A helical minibinder against an actinomycete methyltransferase domain

The starting design is a 63-residue, two-helix binder lying across a methyltransferase type 12 domain-containing protein from Actinomycetes. All structures and binding effects described here are computed, not measured.

Target sequence: MIELARQWVGEQAQFRVVDLDQPDFDIHPGSIDVVVASLVLHYVKDWTPLLHCLSESLAPGGSFVFSLHHPITGWLLSNRDDYHRVELVSETWNWDAAAVTARIYRRPLSTIFGPLREAGFSIDVVDEPRIQPSADISADDLHTINTQPLFLFIRAIRDA

Starting binder sequence: MSKEEEEKLAAAITQYLAQRMMALVAEVVDKEEAEFLMKFAKELYKEKAKEVLKLILKQYRKK

Here is the predicted structure of the unmutated complex.
Amino acid sequence: MIELARQWVGEQAQFRVVDLDQPDFDIHPGSIDVVVASLVLHYVKDWTPLLHCLSESLAPGGSFVFSLHHPITGWLLSNRDDYHRVELVSETWNWDAAAVTARIYRRPLSTIFGPLREAGFSIDVVDEPRIQPSADISADDLHTINTQPLFLFIRAIRDA
Amino acid sequence: MSKEEEEKLAAAITQYLAQRMMALVAEVVDKEEAEFLMKFAKELYKEKAKEVLKLILKQYRKK
């Protein structure tokens, strides 16, 4: 992934491999205006250390914009034994002749919004977007995407 | 679904996710930063959206 990113954007950015379960971004406190994390946080079991690091890295009033697999879809994919668990939902499929296991955590809403608040974020936007018709999307796929809770987008603001 | 159809759907989802992310960030970054983030996000989203989309659509399409 990092080599592909360098091919596409060149040397306009720094690239690092970071373990989000034990985050250390080596970023001066308060030096960042915006953090963007798209379809990433559902791979992280304990959000508290990560959100603490992000909050410290952001300037007061800075934005954290992220997206997830929708928590409702995570619940529907689980065994639906106990909503209040943070639990791994794994899928294995073949992709380009290699087996890939997706290790995605589903969690109750309180373990999304609670840790955000505890890290000093306020929620500015919650968005559950639908897509516009396109020649590349069949009517059945468009219907599925636009009637099922697939993605959740959140913009959070670091408290001043 | 053929591989070609899957690739088209993944590309459409990638474009959609990038556009929605940009709608949220455009109010908090300047125009040059937004353009940089969009270019970067589109390339990263191709692999993530494809993986995630296959998981979700297989679940819903197997009902």
């Amino acid at each position: 992934m990092i080599e592909l990113a360098r091919q596409w954007v060149g040397e306009q950015a720094q690239f690092r491999v970071v373990d989000l379960d034990q985050p250390d971004f080596d970023i001066h406190p308060g030096s960042i205006d915006v953090v963007v994390a798209s379809l990433v946080l559902h791979y992280v079991k304990d959000w508290t250390p990560l959100l603490h690091c992000l909050s410290e890295s952001l300037a007061p009033g800075g934005s954290f914009v992220f997206s997830l697999h929708h928590p409702i879809t995570g619940w529907l994919l689980s065994n639906r034994d106990d909503y209040h668990r943070v639990e791994l939902v794994s899928e294995t499929w073949n992709w380009d002749a290699a087996a890939v296991t997706a290790r995605i955590y589903r969690r109750p809403l309180s373990t999304i919004f609670g840790p955000l608040r505890e890290a000093g974020f306020s929620i500015d936007v919650v968005d559950e977007p639908r897509i516009q018709p396109s020649a590349d999307i069949s009517a059945d796929d468009l219907h599925t995407i636009n009637t099922q809770p697939l993605f959740l987008f959140i913009r959070a603001i670091r408290d001043a | 679904m053929s591989k070609e159809e899957e690739e088209k759907l993944a590309a459409a989802i990638t474009q959609y996710l990038a556009q929605r992310m940009m709608a949220l960030v455009a109010e908090v970054v300047d125009k040059e930063e937004a353009e940089f983030l969009m270019k970067f996000a589109k390339e990263l989203y191709k692999e993530k959206a494809k993986e995630v989309l296959k998981l979700i659509l297989k679940q819903y399409r197997k009902k």

The binder's first helix lays Leu17, Met21, Leu24 and Val25 on a largely hydrophobic patch of target strands, including Val36, Val65, Phe151 and Phe153. Its second helix passes the target's Ser38, His69, Trp93 and Trp95. Each variant puts replacements into the best binder so far, the template.

The first variant is p.Ala12Tyr/p.Lys39Leu/p.Lys63Val. Ala12 touches target Ile137, and neither lysine has a steady partner. Predicted engagement is comparable to the template's. Tyr12 reaches target Ile131 and Ser134 and hydrogen-bonds to the Gln132 backbone, but these extra loop contacts apparently add little. The replacements are dropped.

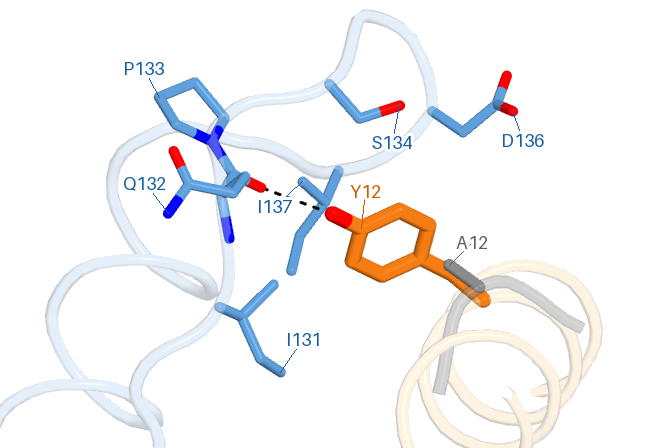
The p.Ala12Tyr site, with the old side chain gray, the new one orange, and target residues including Ile131, Gln132 and Ile137 blue. Dashes in these pictures mark polar contacts in a single prediction; only those that persist from model to model count as bonds in the text.

In p.Tyr16Arg/p.Leu17Arg/p.Val52His, the outgoing tyrosine lies along target Pro129 to Ile131, the leucine on Phe151 and Phe153, and the valine on His69. This binder is a far weaker predicted hit, and the model cannot place it reliably. Burying arginine against aromatic rings is a plausible cause, though no replacement is tested alone.

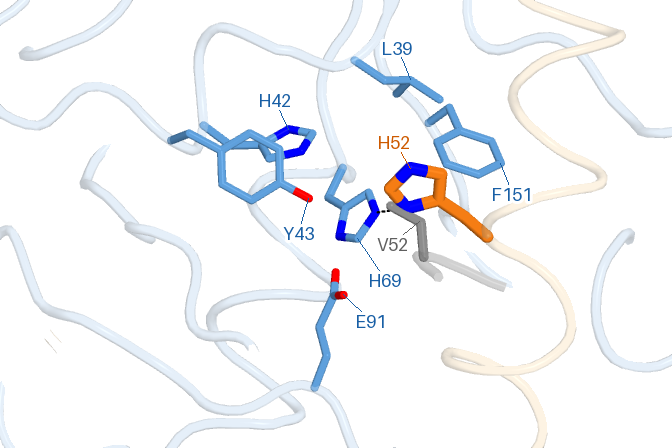
The p.Val52His site with target Leu39, Tyr43, His69 and Phe151.

With p.Leu24Ala/p.Glu27Gln, the changes fall on a leucine resting on target Val65, Val125 and Phe153 and a glutamate paired with Arg155. The calculation suggests much poorer binding, again without a trustworthy pose. Alanine would leave a hydrophobic gap and glutamine lacks the pairing charge, so either could be responsible.

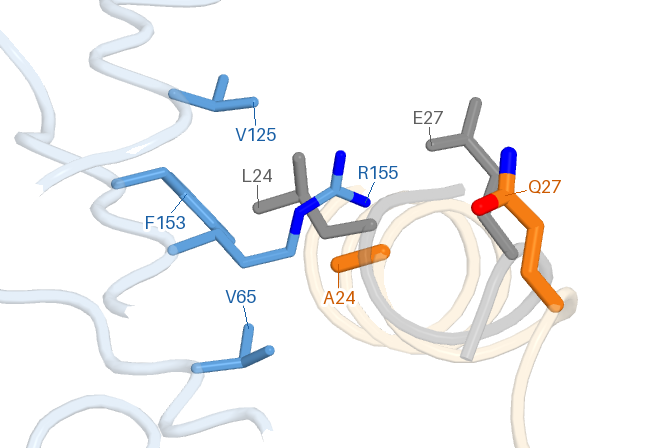
The p.Leu24Ala/p.Glu27Gln sites with target Val65, Val125, Phe153 and Arg155.

Next comes p.Glu7Arg/p.Tyr60Leu. Glu7 has no lasting contact, while Tyr60 hydrogen-bonds to target Thr73 and touches Thr144, Gln148 and Leu150. Predicted affinity rises, and this becomes the template. Arg7 forms a salt bridge with target Asp96, and Leu60 sits against Asp141 and Thr144. Swapping an acid for a base near an aspartate probably helps, though the leucine may contribute.

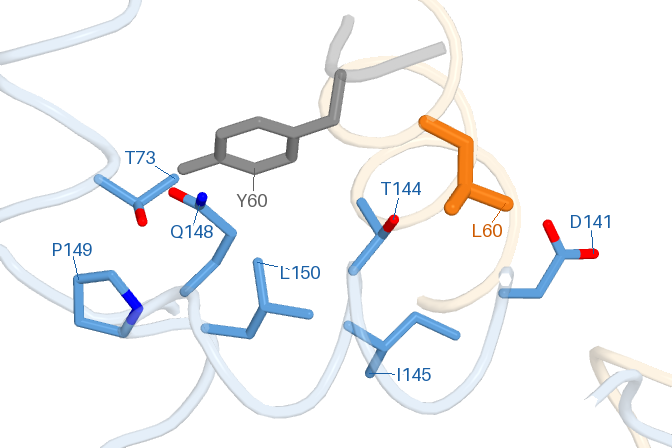
The p.Tyr60Leu site with target Thr73, Asp141, Thr144 and Gln148.

The variant p.Leu9Lys/p.Gln59Lys alters a leucine on target Ile137 and a glutamine against Gln148 and Leu150. Modelled engagement is reduced. The lysines form salt bridges with target Asp141 and Glu91 respectively, but the Ile137 contact goes, and binder Glu51 loses its hydrogen bonds to target His42 and His69. Exposed ion pairs may not repay those losses.

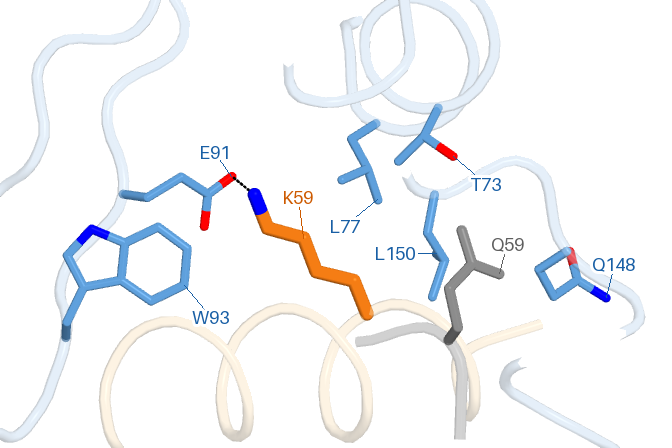
The p.Gln59Lys site with target Leu77, Glu91, Gln148 and Leu150.

In p.Met21Trp/p.Val28Tyr, the methionine starts among target Val36, Ser38, Val65, Phe66, Ser67 and Phe153, and the valine against Val34, Ser63 and Arg155. The result is a much weaker predicted hit. Trp21 keeps only target Val36 and Phe153, and Tyr28 loses Arg155. The rings are probably too bulky to let the helix settle on the strands.

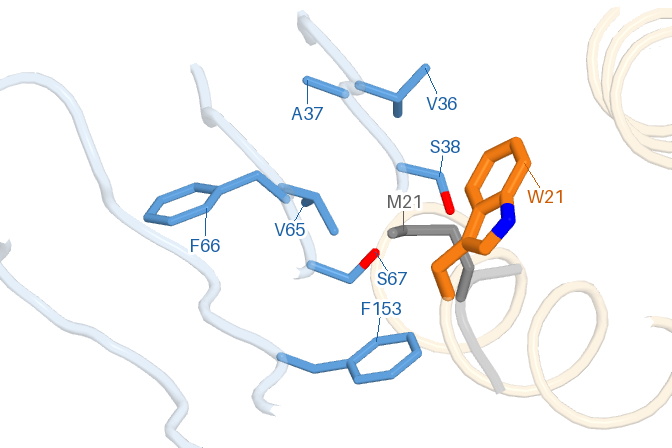
The p.Met21Trp site with target Val36, Ser38, Val65 and Phe153.

For p.Tyr16Met/p.Glu33Ile/p.Lys54His, the tyrosine hydrogen-bonds to the target's Arg130 backbone, the glutamate lies near target Asp33, and the lysine rests on Trp93. Modelling suggests better binding, and all three are carried forward. Met16 gives up the hydrogen bond but reaches target Pro129 and Phe151, Ile33 removes the like-charge pairing, and His54 stays on Trp93. Hydrophobic packing and relieved repulsion could both matter.

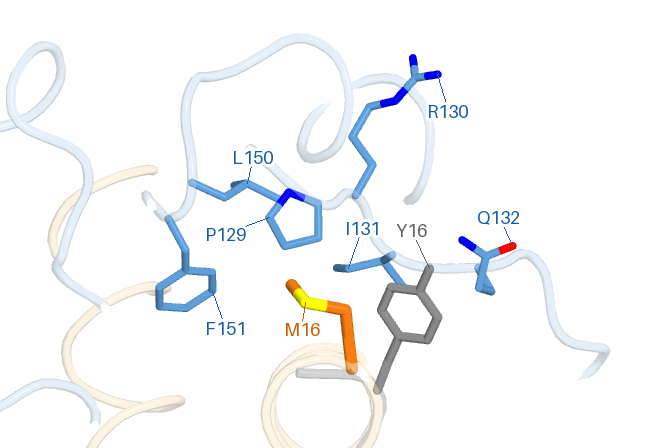
The p.Tyr16Met site with target Pro129, Arg130, Ile131 and Phe151.

The single replacement p.Val25Leu concerns a side chain touching target Val36 and Val65. Expected affinity goes up, so the template takes Leu25. Its partners are unchanged and some contacts elsewhere lapse, so the contacts alone do not explain the gain. Leucine may fill the space better, and it favors a helix more than valine does.

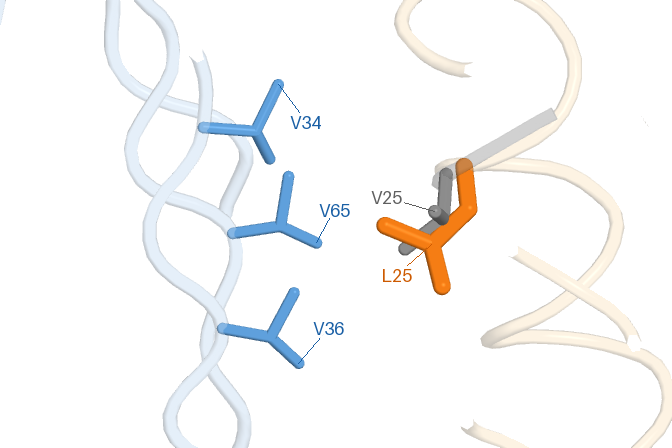
The p.Val25Leu site with target Val34, Val36 and Val65.

In p.Tyr45Ile/p.Lys50Gln, the tyrosine hydrogen-bonds to target Ser38 and touches Leu39, and the lysine lies on Trp95. Computed engagement matches the template's, which stays. Ile45 still touches target Ser38, and Gln50 spans Trp93 and Trp95. Neither the hydroxyl nor the charge seems essential.

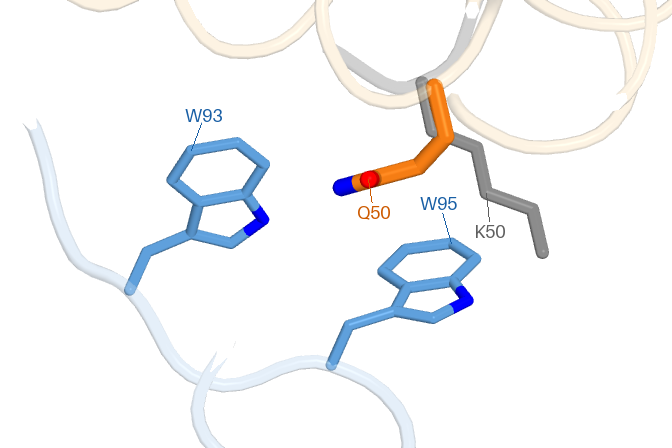
The p.Lys50Gln site with target Trp93 and Trp95.

With p.Met16Ile/p.Leu60Thr, the methionine starts on target Pro129 and Phe151, and the leucine now lies on Gln148. This binder is a weaker predicted hit. Ile16 trades target Phe151 for Ile131, while Thr60 touches Thr144 and Gln148. Isoleucine may lack methionine's reach, and both newcomers are beta-branched, which helices tend to disfavor.

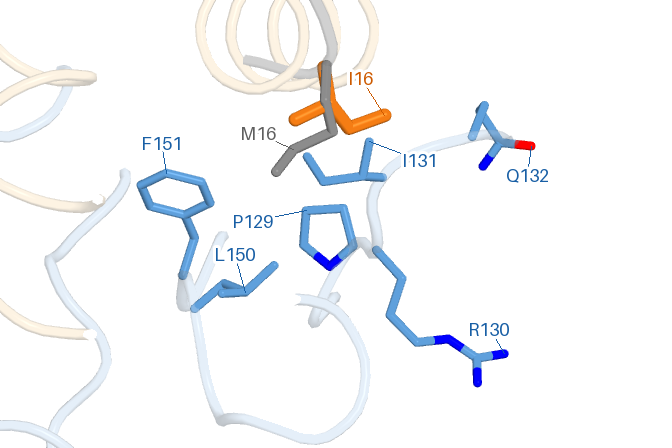
The p.Met16Ile site with target Pro129, Ile131 and Phe151.

The variant p.Arg20Thr/p.Val28Ile/p.Val52Met changes an arginine paired with target Asp127, a valine on Val34 and Ser63, and another on His69 and Phe151. The prediction is better binding, making this the template. Thr20 keeps target Pro129 and Phe153 without the salt bridge, Ile28 stays on Val34, and Met52 adds Leu150. Fuller hydrophobic packing may outweigh the lost ion pair, though the credit cannot be divided.

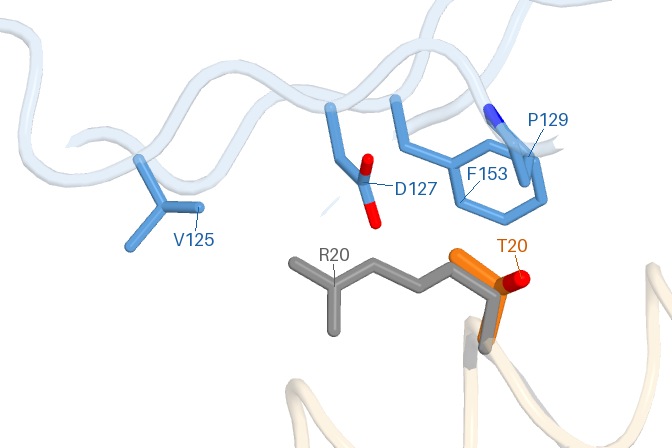
The p.Arg20Thr site with target Asp127, Pro129 and Phe153.

In p.Met21Glu/p.Leu24Met/p.Leu60Asn, the first two positions share target Val65 and Phe153, and Leu60 touches Gln148. Predicted affinity falls. Glu21 exchanges its hydrophobic contacts for a hydrogen bond to target Ser38, Met24 keeps the leucine's partners, and Asn60 only grazes the surface. A charge in the nonpolar patch is the likeliest cost.

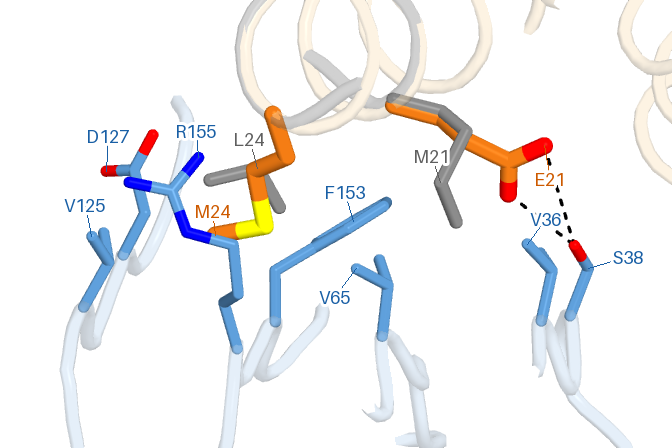
The p.Leu24Met/p.Met21Glu sites with target Val36, Ser38, Val65 and Phe153.

For p.Glu6Phe/p.Ala12Leu/p.Tyr45Phe, the glutamate brushes target Trp95, the alanine touches Ile131, and the tyrosine hydrogen-bonds to Ser38. Modelled engagement is comparable, and the template is unchanged. Phe6 rests on target Trp95, Leu12 adds Ser134 and Ile137, and Phe45 keeps its packing without the hydrogen bond. Extra bulk at this edge again seems to buy little.

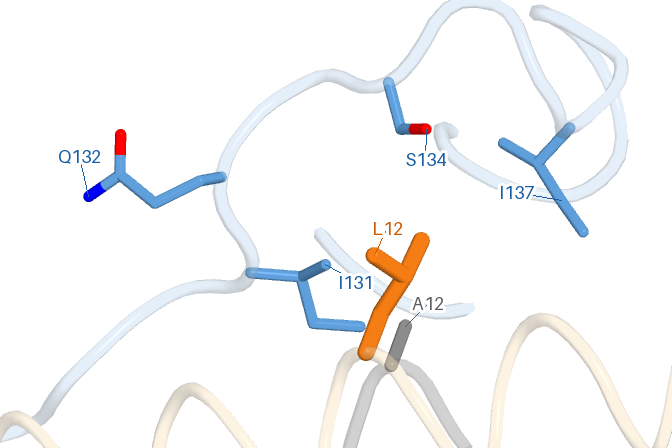
The p.Ala12Leu site with target Ile131, Ser134 and Ile137.

In p.Leu9Met/p.Lys50Gln/p.His54Tyr, the leucine lies against target Ile137, Asp141 and Ile145, the lysine on Trp95 and the histidine on Trp93. The binder is a similar predicted hit and is not kept. Met9 preserves the same contacts, while Gln50 and Tyr54 hydrogen-bond to target Trp95 and Glu91 respectively. Such exposed bonds may gain little over bonds to water.

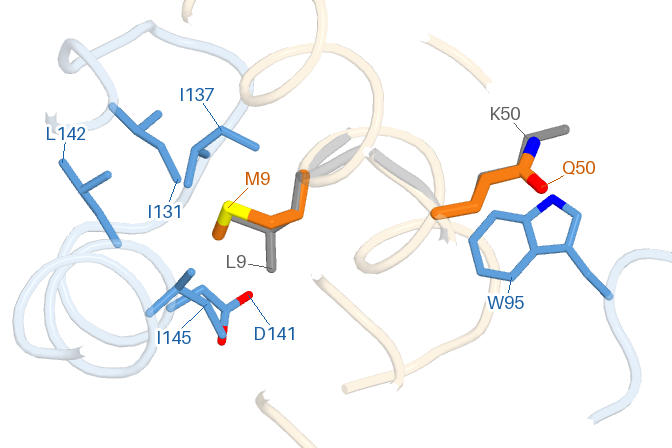
The p.Leu9Met/p.Lys50Gln sites with target Trp95, Ile137, Asp141 and Ile145.

The variant p.Met1Leu/p.Leu9Gln/p.Gln59Phe revisits Leu9, along with a methionine skimming target Asp141 and a glutamine now on Leu76 and Leu77. The calculation suggests poorer binding. Leu1 remains marginal, Gln9 hydrogen-bonds to target Asp141 but loses Ile137, and Phe59 keeps only Leu76. Position 9 seems to prefer a nonpolar side chain, although both polar trials also changed position 59.

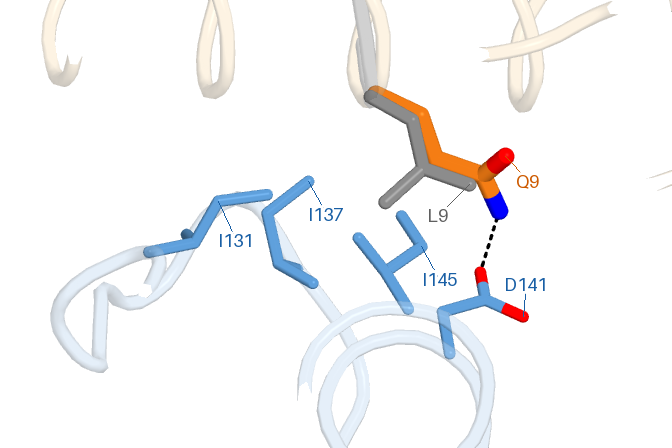
The p.Leu9Gln site with target Ile137, Asp141 and Ile145.

On its own, p.Leu17Tyr changes a residue set against target Leu39, Phe151 and Phe153. Expected affinity drops sharply. Tyr17 keeps those partners and adds hydrogen bonds to target Ser38 and Ser67, so lost contacts here are not the explanation. The site probably suits a compact nonpolar group, which would also fit the arginine result.

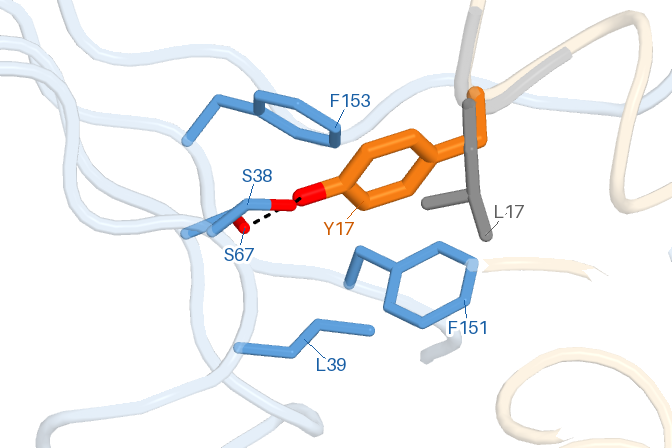
The p.Leu17Tyr site with target Ser38, Leu39, Ser67, Phe151 and Phe153.

In p.Leu44Asn/p.Leu55Gln, the first leucine hardly meets target Ser38, and the second lies on Leu77 and Glu91. Predicted engagement improves, and both replacements are kept. Asn44 hydrogen-bonds to the target backbone at Ser38 and Leu39, while Gln55 bonds to His69 and retains Leu77. These amides likely satisfy polar groups that leucine cannot.

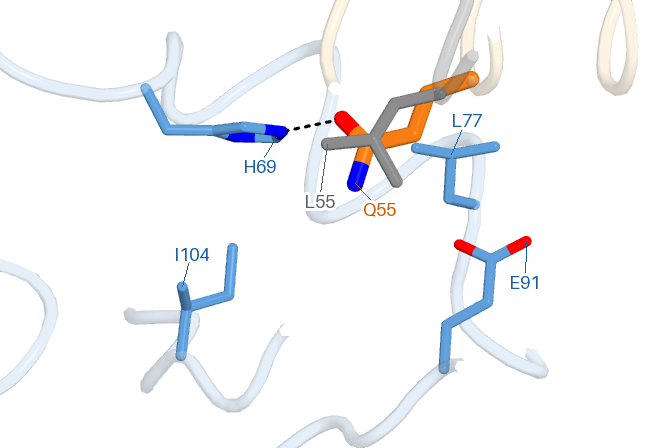
The p.Leu55Gln site with target His69, Leu77 and Glu91.

That variant is the best overall, predicted to bind far better than the start and with a confidently modelled interface. It carries p.Glu7Arg/p.Tyr16Met/p.Arg20Thr/p.Val25Leu/p.Val28Ile/p.Glu33Ile/p.Leu44Asn/p.Val52Met/p.Lys54His/p.Leu55Gln/p.Tyr60Leu.

Final binder sequence: MSKEEERKLAAAITQMLAQTMMALLAEIVDKEIAEFLMKFAKENYKEKAKEMLHQILKQLRKK

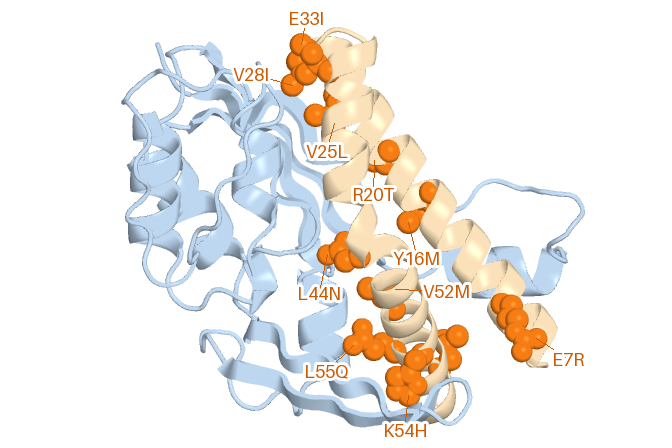
The whole final complex, with the target pale blue, the binder pale orange, and side chains that differ from the start as orange spheres.

The predictions favor a binder whose first helix covers the target's Val34, Val36, Val65, Phe151 and Phe153 with fitted aliphatic side chains: Leu17, Met21, Leu24, Leu25 and Ile28. Flexible methionines at binder positions 16 and 52 extend that cover around target Phe151, and leucine or methionine at 9 suits target Ile137. Around this core, the favored design pairs binder Arg7 with target Asp96 and binder Glu27 with target Arg155, and offers amides at 44 and 55 to the target's Ser38 and Leu39 backbone and His69. Binder positions 12, 45 and 50 appear tolerant. Only the changes at 17 and 25 were tested alone, so the other preferences are less certain. The predictions argue against charges or large rings at 17 and 21, against shrinking Leu24, and against trading hydrophobic packing in the core for a hydrogen bond.